Antibody Fv design against Hydra vulgaris ribonuclease P protein subunit p14-like

The target is ribonuclease P protein subunit p14-like from Hydra vulgaris: MGKKKNVDNSITLLVHLELEDATQLTQFEYECAILSALESLHGQIGSAINFDIESYDQSFAKLTLNKSDMIKFWSALSLYGYYEGKRCAFRVAYDCQKINH

The starting Fv, numbered sequentially along each chain: VH: EVQLQESGPSLVKPSQTLSLTCSVTGDSITSGYWSWIRKFPGNKLEYMGYILSTGLTIYHPSLKSRISITRDTSKNQYYLQLNSVTTEDTATYYCASPLEGVWGAGTTVTVSS VL: DIVLTQSPATLSVTPGDSVSLSCRASQSRGNELHWYQQKSHESPRLLIKYASTRVSGIPSRFSGSGSGTDFTLSINSVETEDFGMYFCQQPSARLHTFGGGTKLEIK

Predicted structure:
Amino acid sequence: MGKKKNVDNSITLLVHLELEDATQLTQFEYECAILSALESLHGQIGSAINFDIESYDQSFAKLTLNKSDMIKFWSALSLYGYYEGKRCAFRVAYDCQKINH
Amino acid sequence: EVQLQESGPSLVKPSQTLSLTCSVTGDSITSGYWSWIRKFPGNKLEYMGYILSTGLTIYHPSLKSRISITRDTSKNQYYLQLNSVTTEDTATYYCASPLEGVWGAGTTVTVSS
Amino acid sequence: DIVLTQSPATLSVTPGDSVSLSCRASQSRGNELHWYQQKSHESPRLLIKYASTRVSGIPSRFSGSGSGTDFTLSINSVETEDFGMYFCQQPSARLHTFGGGTKLEIK
């Protein structure tokens, strides 16, 4: 696959998860919360969305996914209000890194 | 003390469904996550899948079309169902909560005519 | 999938030797890498969690180090009871995976 595509198909998001009791999750538990949010709104189509955690540090993650999945991903996280019986809030923002195009 | 025990058949014929039960004592399966893992001849381990407290199941991609993990919280049990088995499914099957360091003793299942 | 590559596949040693077992991940996992021991006819036993945290009851001769993609299990002065299989494992929510294992055997 030479230089056939000149457009980056991935996007990087900054994603913070807050729980009502301020519990800090392991990266595994954090990933499970994201998968649960995706399935909650979109079913198996949502939970099949691929994303990679680039970095994780208590409450904050930098992650990448396909641009085509961004609206489903962001909407599912934004609408997800409870995880394992606790109120939660995902706060999503763009990474302010320079965009090459 | 948490204990896990597998139960089910030791011999299953090809093309049939393998069904195993994990009985959990000493804690409730209504929280955390609960796993099925198998060990093949030749000492290779495969994480087959798990069920979260929310009911979400995550499966190994190669098994996704034929695996099911379910639970019955009133019995404090969770289950493995593996459809359309072949001789390549011969293994020792474990139920586990691996991050807590809790594994069942394992049950060896042979798939053979 | 996150692939864990363990090396060497077999490590032959004499009791009293100190050894290091390697595990390399195809993608960064931070500190989320765990080590198991499995002896013949036994269930796996968790030794080290989160790369370097020794589980209660595990002898101090076992230690873990590394982060990101490169991880090491060290056994200082191998004892006869230590021979067996050693597996690394990563707990990505998408798919937990094990390494192929390292067999520690008597020379």

All structures and binding outcomes here are computed predictions, not assay results.

The first variant pairs VH L52I with VL Q27R. VH Leu52 rests against target Cys32, and VL Gln27 grazes target Asp52. It scores level with the start, which remains the working design. Ile52 keeps the cysteine contact and Arg27 forms a salt bridge to Asp52, but VL Arg29 loses its bridge to target Glu31 and VL Glu32 its hydrogen bonds to the target backbone. Gains and losses may cancel.

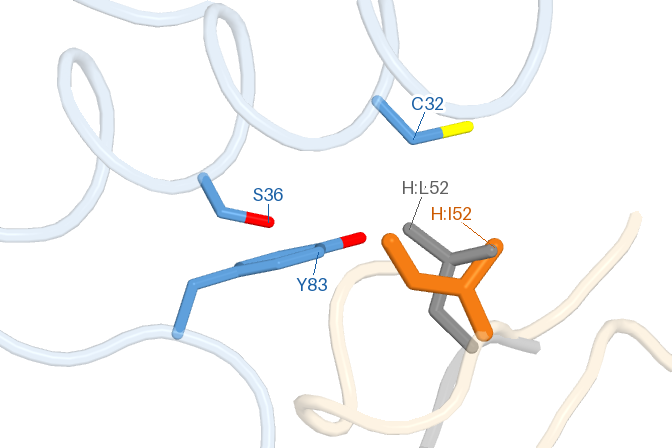
VH L52I beside target Cys32, Ser36 and Tyr83, with the old side chain gray, the new one orange and target residues blue. The close-ups each come from a single predicted structure, whose polar contacts are dashed; the description keeps to bonds found in a majority of the models.

VL R94W replaces a CDR-L3 arginine that hydrogen-bonds to the backbone of target Ser47 and Ile49. The variant is predicted to bind worse and is dropped. It cannot be placed reliably on the target, perhaps because a rigid indole cannot reproduce arginine's reach and hydrogen bonding.

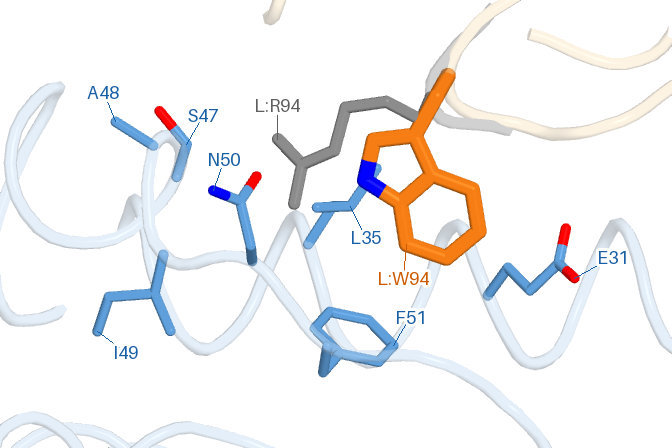
VL R94W near target Leu35, Ser47, Ile49 and Phe51.

VL P91L changes a CDR-L3 proline that only brushes target Phe28 and Glu31. The prediction is essentially unchanged, so proline stays. Leucine settles against Phe28, with no evident benefit.

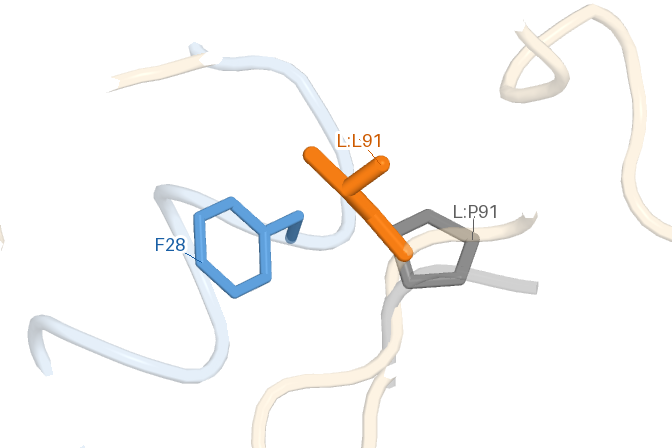
VL P91L next to target Phe28.

VH Y33L and VL H96F replace two rings that lean on target Phe28. The pair comes out about even in the prediction and is not kept. Both new residues hold that contact and VH Leu99 joins them, suggesting that Phe28 accepts various hydrophobic neighbours.

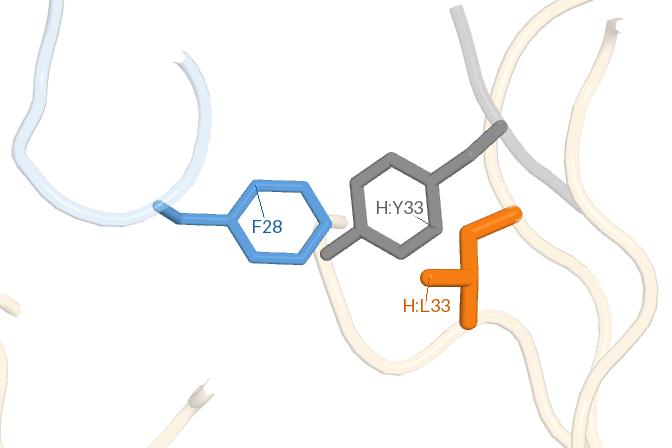
VH Y33L beside target Phe28.

The next variant combines VH L52S with VL S92D, A93V and R94Y. Leu52 touches target Cys32, Ser92 skims target Phe28 and Glu31, Ala93 contacts all three, and Arg94 bonds to the target backbone. It scores far below the working design. No dependable pose emerges, so contacts cannot show which swap is responsible.

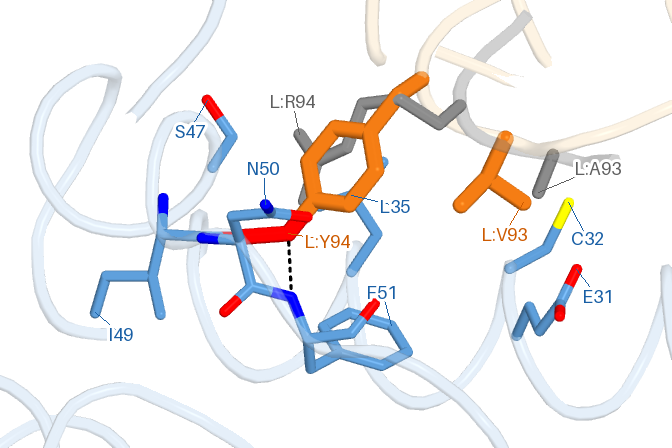
VL R94Y and A93V near target Glu31, Cys32, Leu35 and Ile49.

VH Y50V exchanges a CDR-H2 tyrosine lying against target Phe28. The variant scores about level, and tyrosine stays. Valine makes no lasting contact, but VH Ile58 now meets target Leu35 and VL Glu32 meets target Thr26, which may compensate.

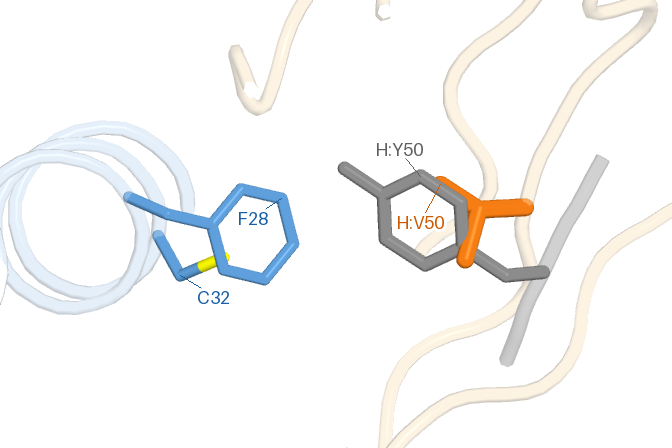
VH Y50V near target Phe28 and Cys32.

VL S92D alone alters the serine at the edge of target Phe28 and Glu31. The variant is predicted to bind far better and becomes the working design. Asp92 lies close to the like-charged Glu31, which does not explain the gain. The benefit may be indirect: VL Arg94 now lies against target Leu35 and Phe51, and VL Arg29 against target Gln27, although VL Ala93 leaves target Cys32.

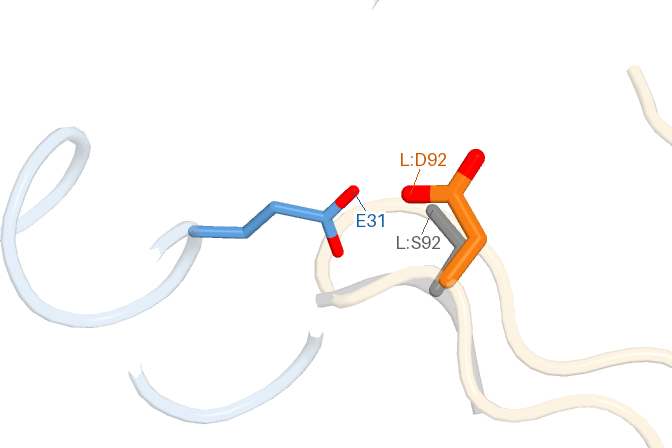
VL S92D beside target Glu31.

VH L52I and VL P91L change residues that now rest on target Cys32 and Phe28, respectively. The variant comes out behind in the prediction and is dropped. Leu91 keeps its contact, but Ile52 only grazes Cys32, and VL Arg29 leaves target Gln27. Neither swap can be singled out.

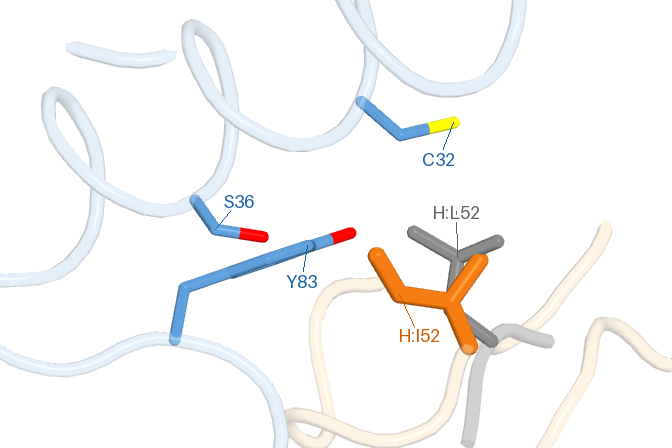
VH L52I near target Cys32, Ser36 and Tyr83.

VL P91L and R94K alter the proline on target Phe28 and the arginine reaching target Leu35, Ser47, Ile49, Asn50 and Phe51. This pair is predicted to bind worse and is set aside. Lysine preserves the charge and hydrogen bonds but misses Phe51, and VL Arg29 again leaves target Gln27. The lost packing may matter.

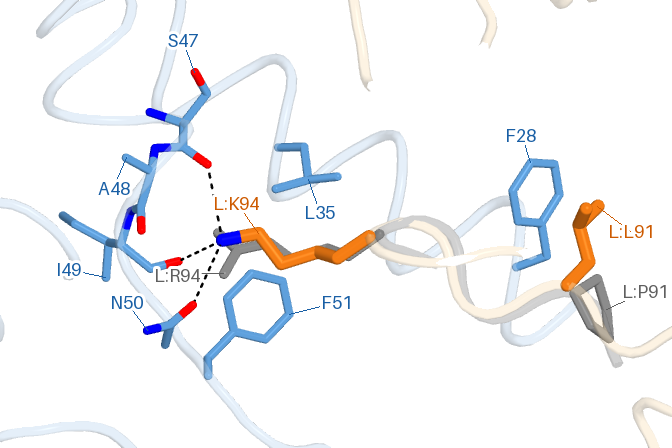
VL R94K and P91L with target Phe28, Leu35, Ile49 and Phe51.

VH T30S, at a CDR-H1 position with no stable target contact, accompanies VL P91L at target Phe28. The variant scores far below the working design. Ser30 stays clear of the target and Leu91 holds Phe28, while the VL arginines lose their packing against target Gln27 and Phe51. Proline may help position the VL loops in this background, but the contacts hardly explain so large a drop.

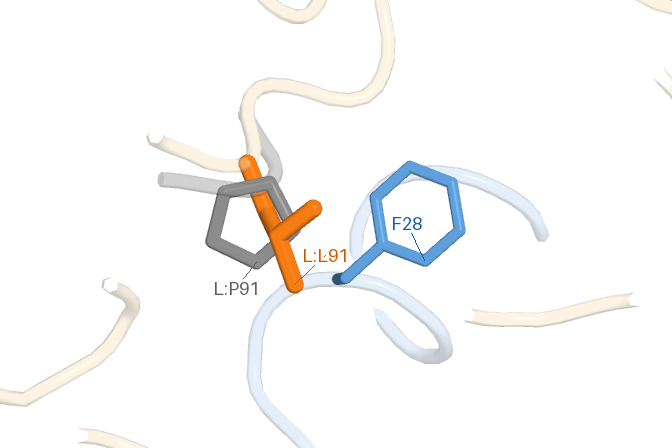
VL P91L beside target Phe28.

VH L52I and VL H96L change the leucine on target Cys32 and the histidine on target Phe28. Predicted binding is about the same, and neither is kept. Both contacts survive and VH Thr54 reaches target Tyr83, possibly offset by the loss of the VL Arg29 salt bridge and by VH Glu100 nearing target Glu29.

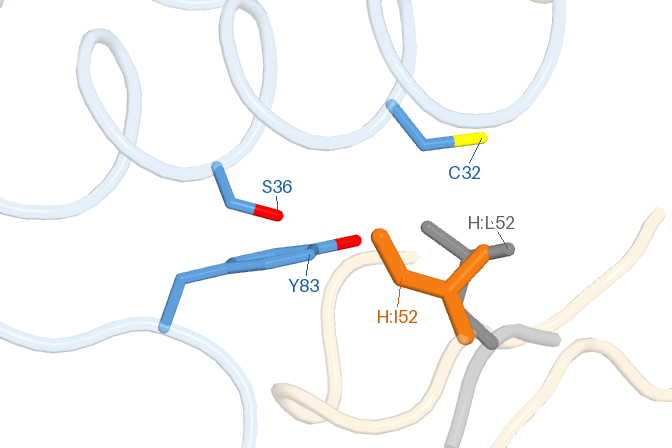
VH L52I with target Cys32, Ser36 and Tyr83.

VH P98I replaces a CDR-H3 proline lacking any firm contact, while VL H96L replaces the histidine on target Phe28. Together they come out ahead in the prediction and enter the working design. Ile98 presses on Phe28 as Leu96 recedes, and VH Tyr33, Tyr50 and Thr54 gain contacts with target Glu29, Cys32 and Tyr83, respectively. Closer VH packing is a plausible cause, though neither swap is tested alone.

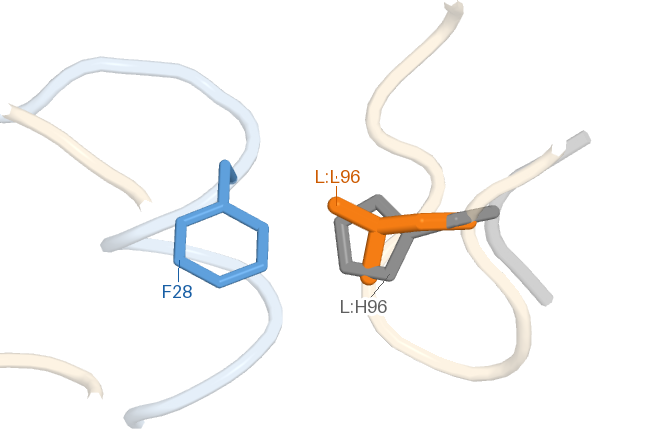
VL H96L next to target Phe28.

VH T30S, L52I and I58V come with VL P91L. Thr30 has no regular partner, Leu52 meets target Cys32, Ile58 skims target Leu35, and Pro91 touches target Phe28. The variant scores above the working design and replaces it. Leu91 holds Phe28, while the new VH residues make faint contact at most. VH Thr54 nestles against target Ser36, VL Arg29 regains target Gln27, and VL Glu32 recovers its bond to the Phe28 backbone. Three of these swaps appear in earlier losing variants, so their effect probably depends on their surroundings.

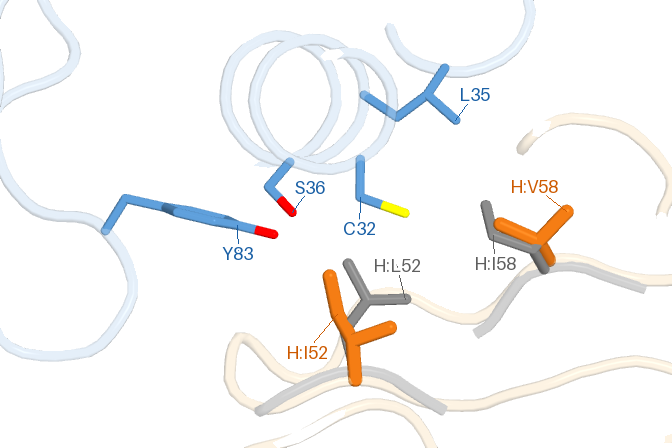
VH L52I and I58V near target Cys32, Leu35, Ser36 and Tyr83.

VL E32Q and L91P change the glutamate bonded to the backbone of target Gln27 and Phe28, and the leucine against Phe28. The prediction is roughly tied, so the working design stands. Gln32 touches Gln27 without those bonds, Pro91 only brushes Phe28, and VL Arg29 loses its salt bridge. These contacts appear dispensable here.

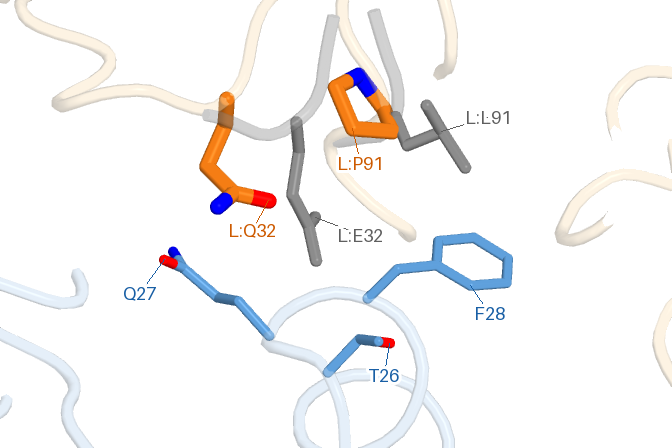
VL E32Q and L91P near target Thr26, Gln27 and Phe28.

VH Y33V and I98R, with VL L91M and L96V, change four residues around target Phe28. Tyr33 also touches target Glu29 and Cys32 and hydrogen-bonds to target Tyr83. The variant is predicted to bind worse and is dropped. All four remain near Phe28, but Val33 reaches nothing else and VH Leu99 loses its packing. Reduced coverage, or a charge beside the phenyl ring, could be responsible.

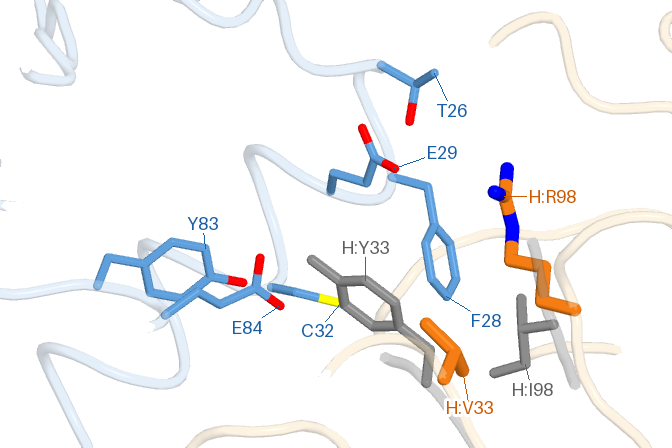
VH Y33V and I98R with target Phe28, Glu29, Cys32 and Tyr83.

VH L56Y joins VL Y50L, L91F and A93W. Leu56 lies on target Leu35 and Glu39, and the VL residues cover target Thr26, Phe28 and Glu31. The combination scores below the working design. Tyr56 adds a hydrogen bond to target Ser47 and Trp93 reaches target Leu35 and Phe51, but position 93 loses its backbone bond to Glu31. VH Thr54 also loses its bond to target Ser36 and contact with target Tyr83. The added bulk may disturb the fit.

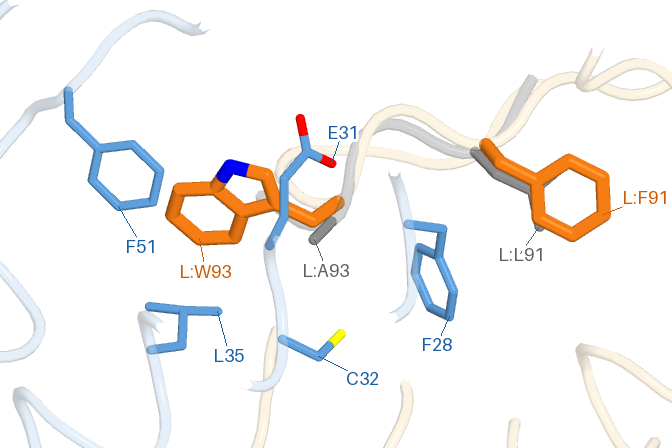
VL A93W and L91F near target Phe28, Glu31, Leu35 and Phe51.

VH Y33F, Y50R and G55P accompany VL L96V. Both tyrosines cover target Phe28 and Cys32, Gly55 has no consistent contact, and Leu96 grazes Phe28. The variant comes out far behind in the prediction and is discarded. The pose moves, Phe33 lacks the hydroxyl that bonds to target Tyr83, Arg50 makes only slight contact, and VH Thr54 loses target Ser36 and Tyr83. Since earlier variants tolerate losing either tyrosine, the new charge or a proline-constrained CDR-H2 may contribute.

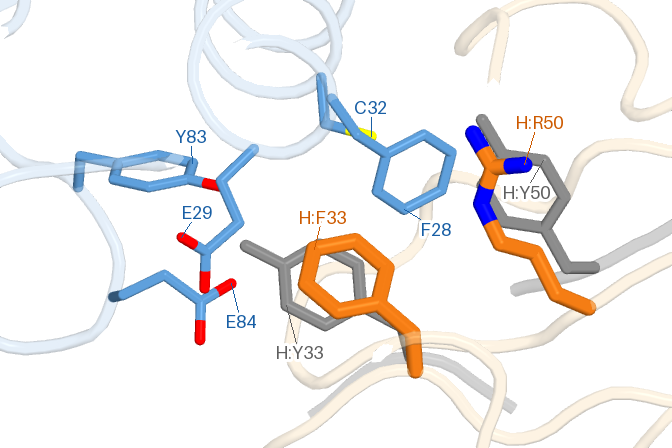
VH Y33F and Y50R beside target Phe28, Cys32 and Tyr83.

VH E100K comes with VL R29V, D92Y and R94K. Glu100 has no fixed partner, Arg29 bridges to target Glu31 with Asp92 nearby, and Arg94 engages target Leu35, Ile49 and Phe51. This variant is predicted to bind far worse and is not kept. Val29 and Lys100 find no stable contact, Tyr92 bonds to target Gln27 and Phe28, and Lys94 moves to Glu31. Displacement of CDR-L3 is a likely cost.

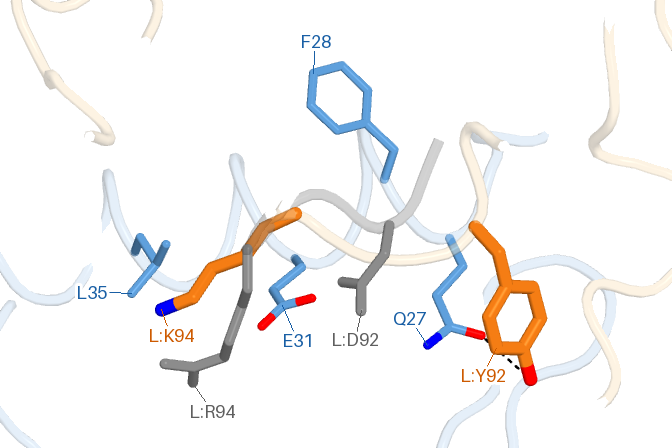
VL R94K and D92Y near target Gln27, Phe28, Glu31 and Leu35, with the old binder overlaid on the new pose.

The best design overall carries VH T30S, L52I, I58V and P98I with VL P91L, S92D and H96L. It scores far above the start, with a confidently modelled interface: VH: EVQLQESGPSLVKPSQTLSLTCSVTGDSISSGYWSWIRKFPGNKLEYMGYIISTGLTVYHPSLKSRISITRDTSKNQYYLQLNSVTTEDTATYYCASILEGVWGAGTTVTVSS VL: DIVLTQSPATLSVTPGDSVSLSCRASQSRGNELHWYQQKSHESPRLLIKYASTRVSGIPSRFSGSGSGTDFTLSINSVETEDFGMYFCQQLDARLLTFGGGTKLEIK

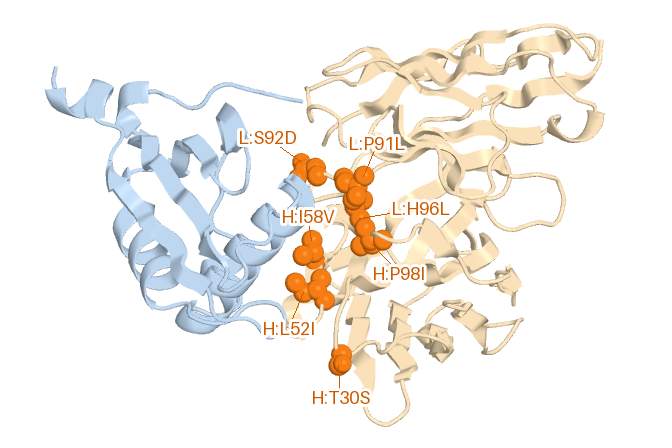
The final complex, with the target pale blue, the binder pale orange and side chains changed from the start as orange spheres.

The predictions favor a hydrophobic enclosure for target Phe28, supplied by VH Tyr33, Tyr50, Ile98 and Leu99 with VL Leu91 and Ala93, and they allow some exchange among nonpolar side chains there. Aspartate at VL 92 gives the clearest single gain, despite the neighbouring target Glu31. Arginine is preferred at VL 94, where it lies along target Leu35 and Phe51 and bonds to the Ile49 backbone. At the rim, the favored design keeps hydroxyls at VH 33, 53 and 54 for target Tyr83, Glu84 and Ser36, and leucine at VH 56 against target Leu35. The predictions argue against replacing VL Arg94 and, on evidence from combined swaps only, against putting arginine beside Phe28 or adding several bulky rings at once. Swaps at VL 91 and VH 52 are worth rechecking whenever their neighbours change.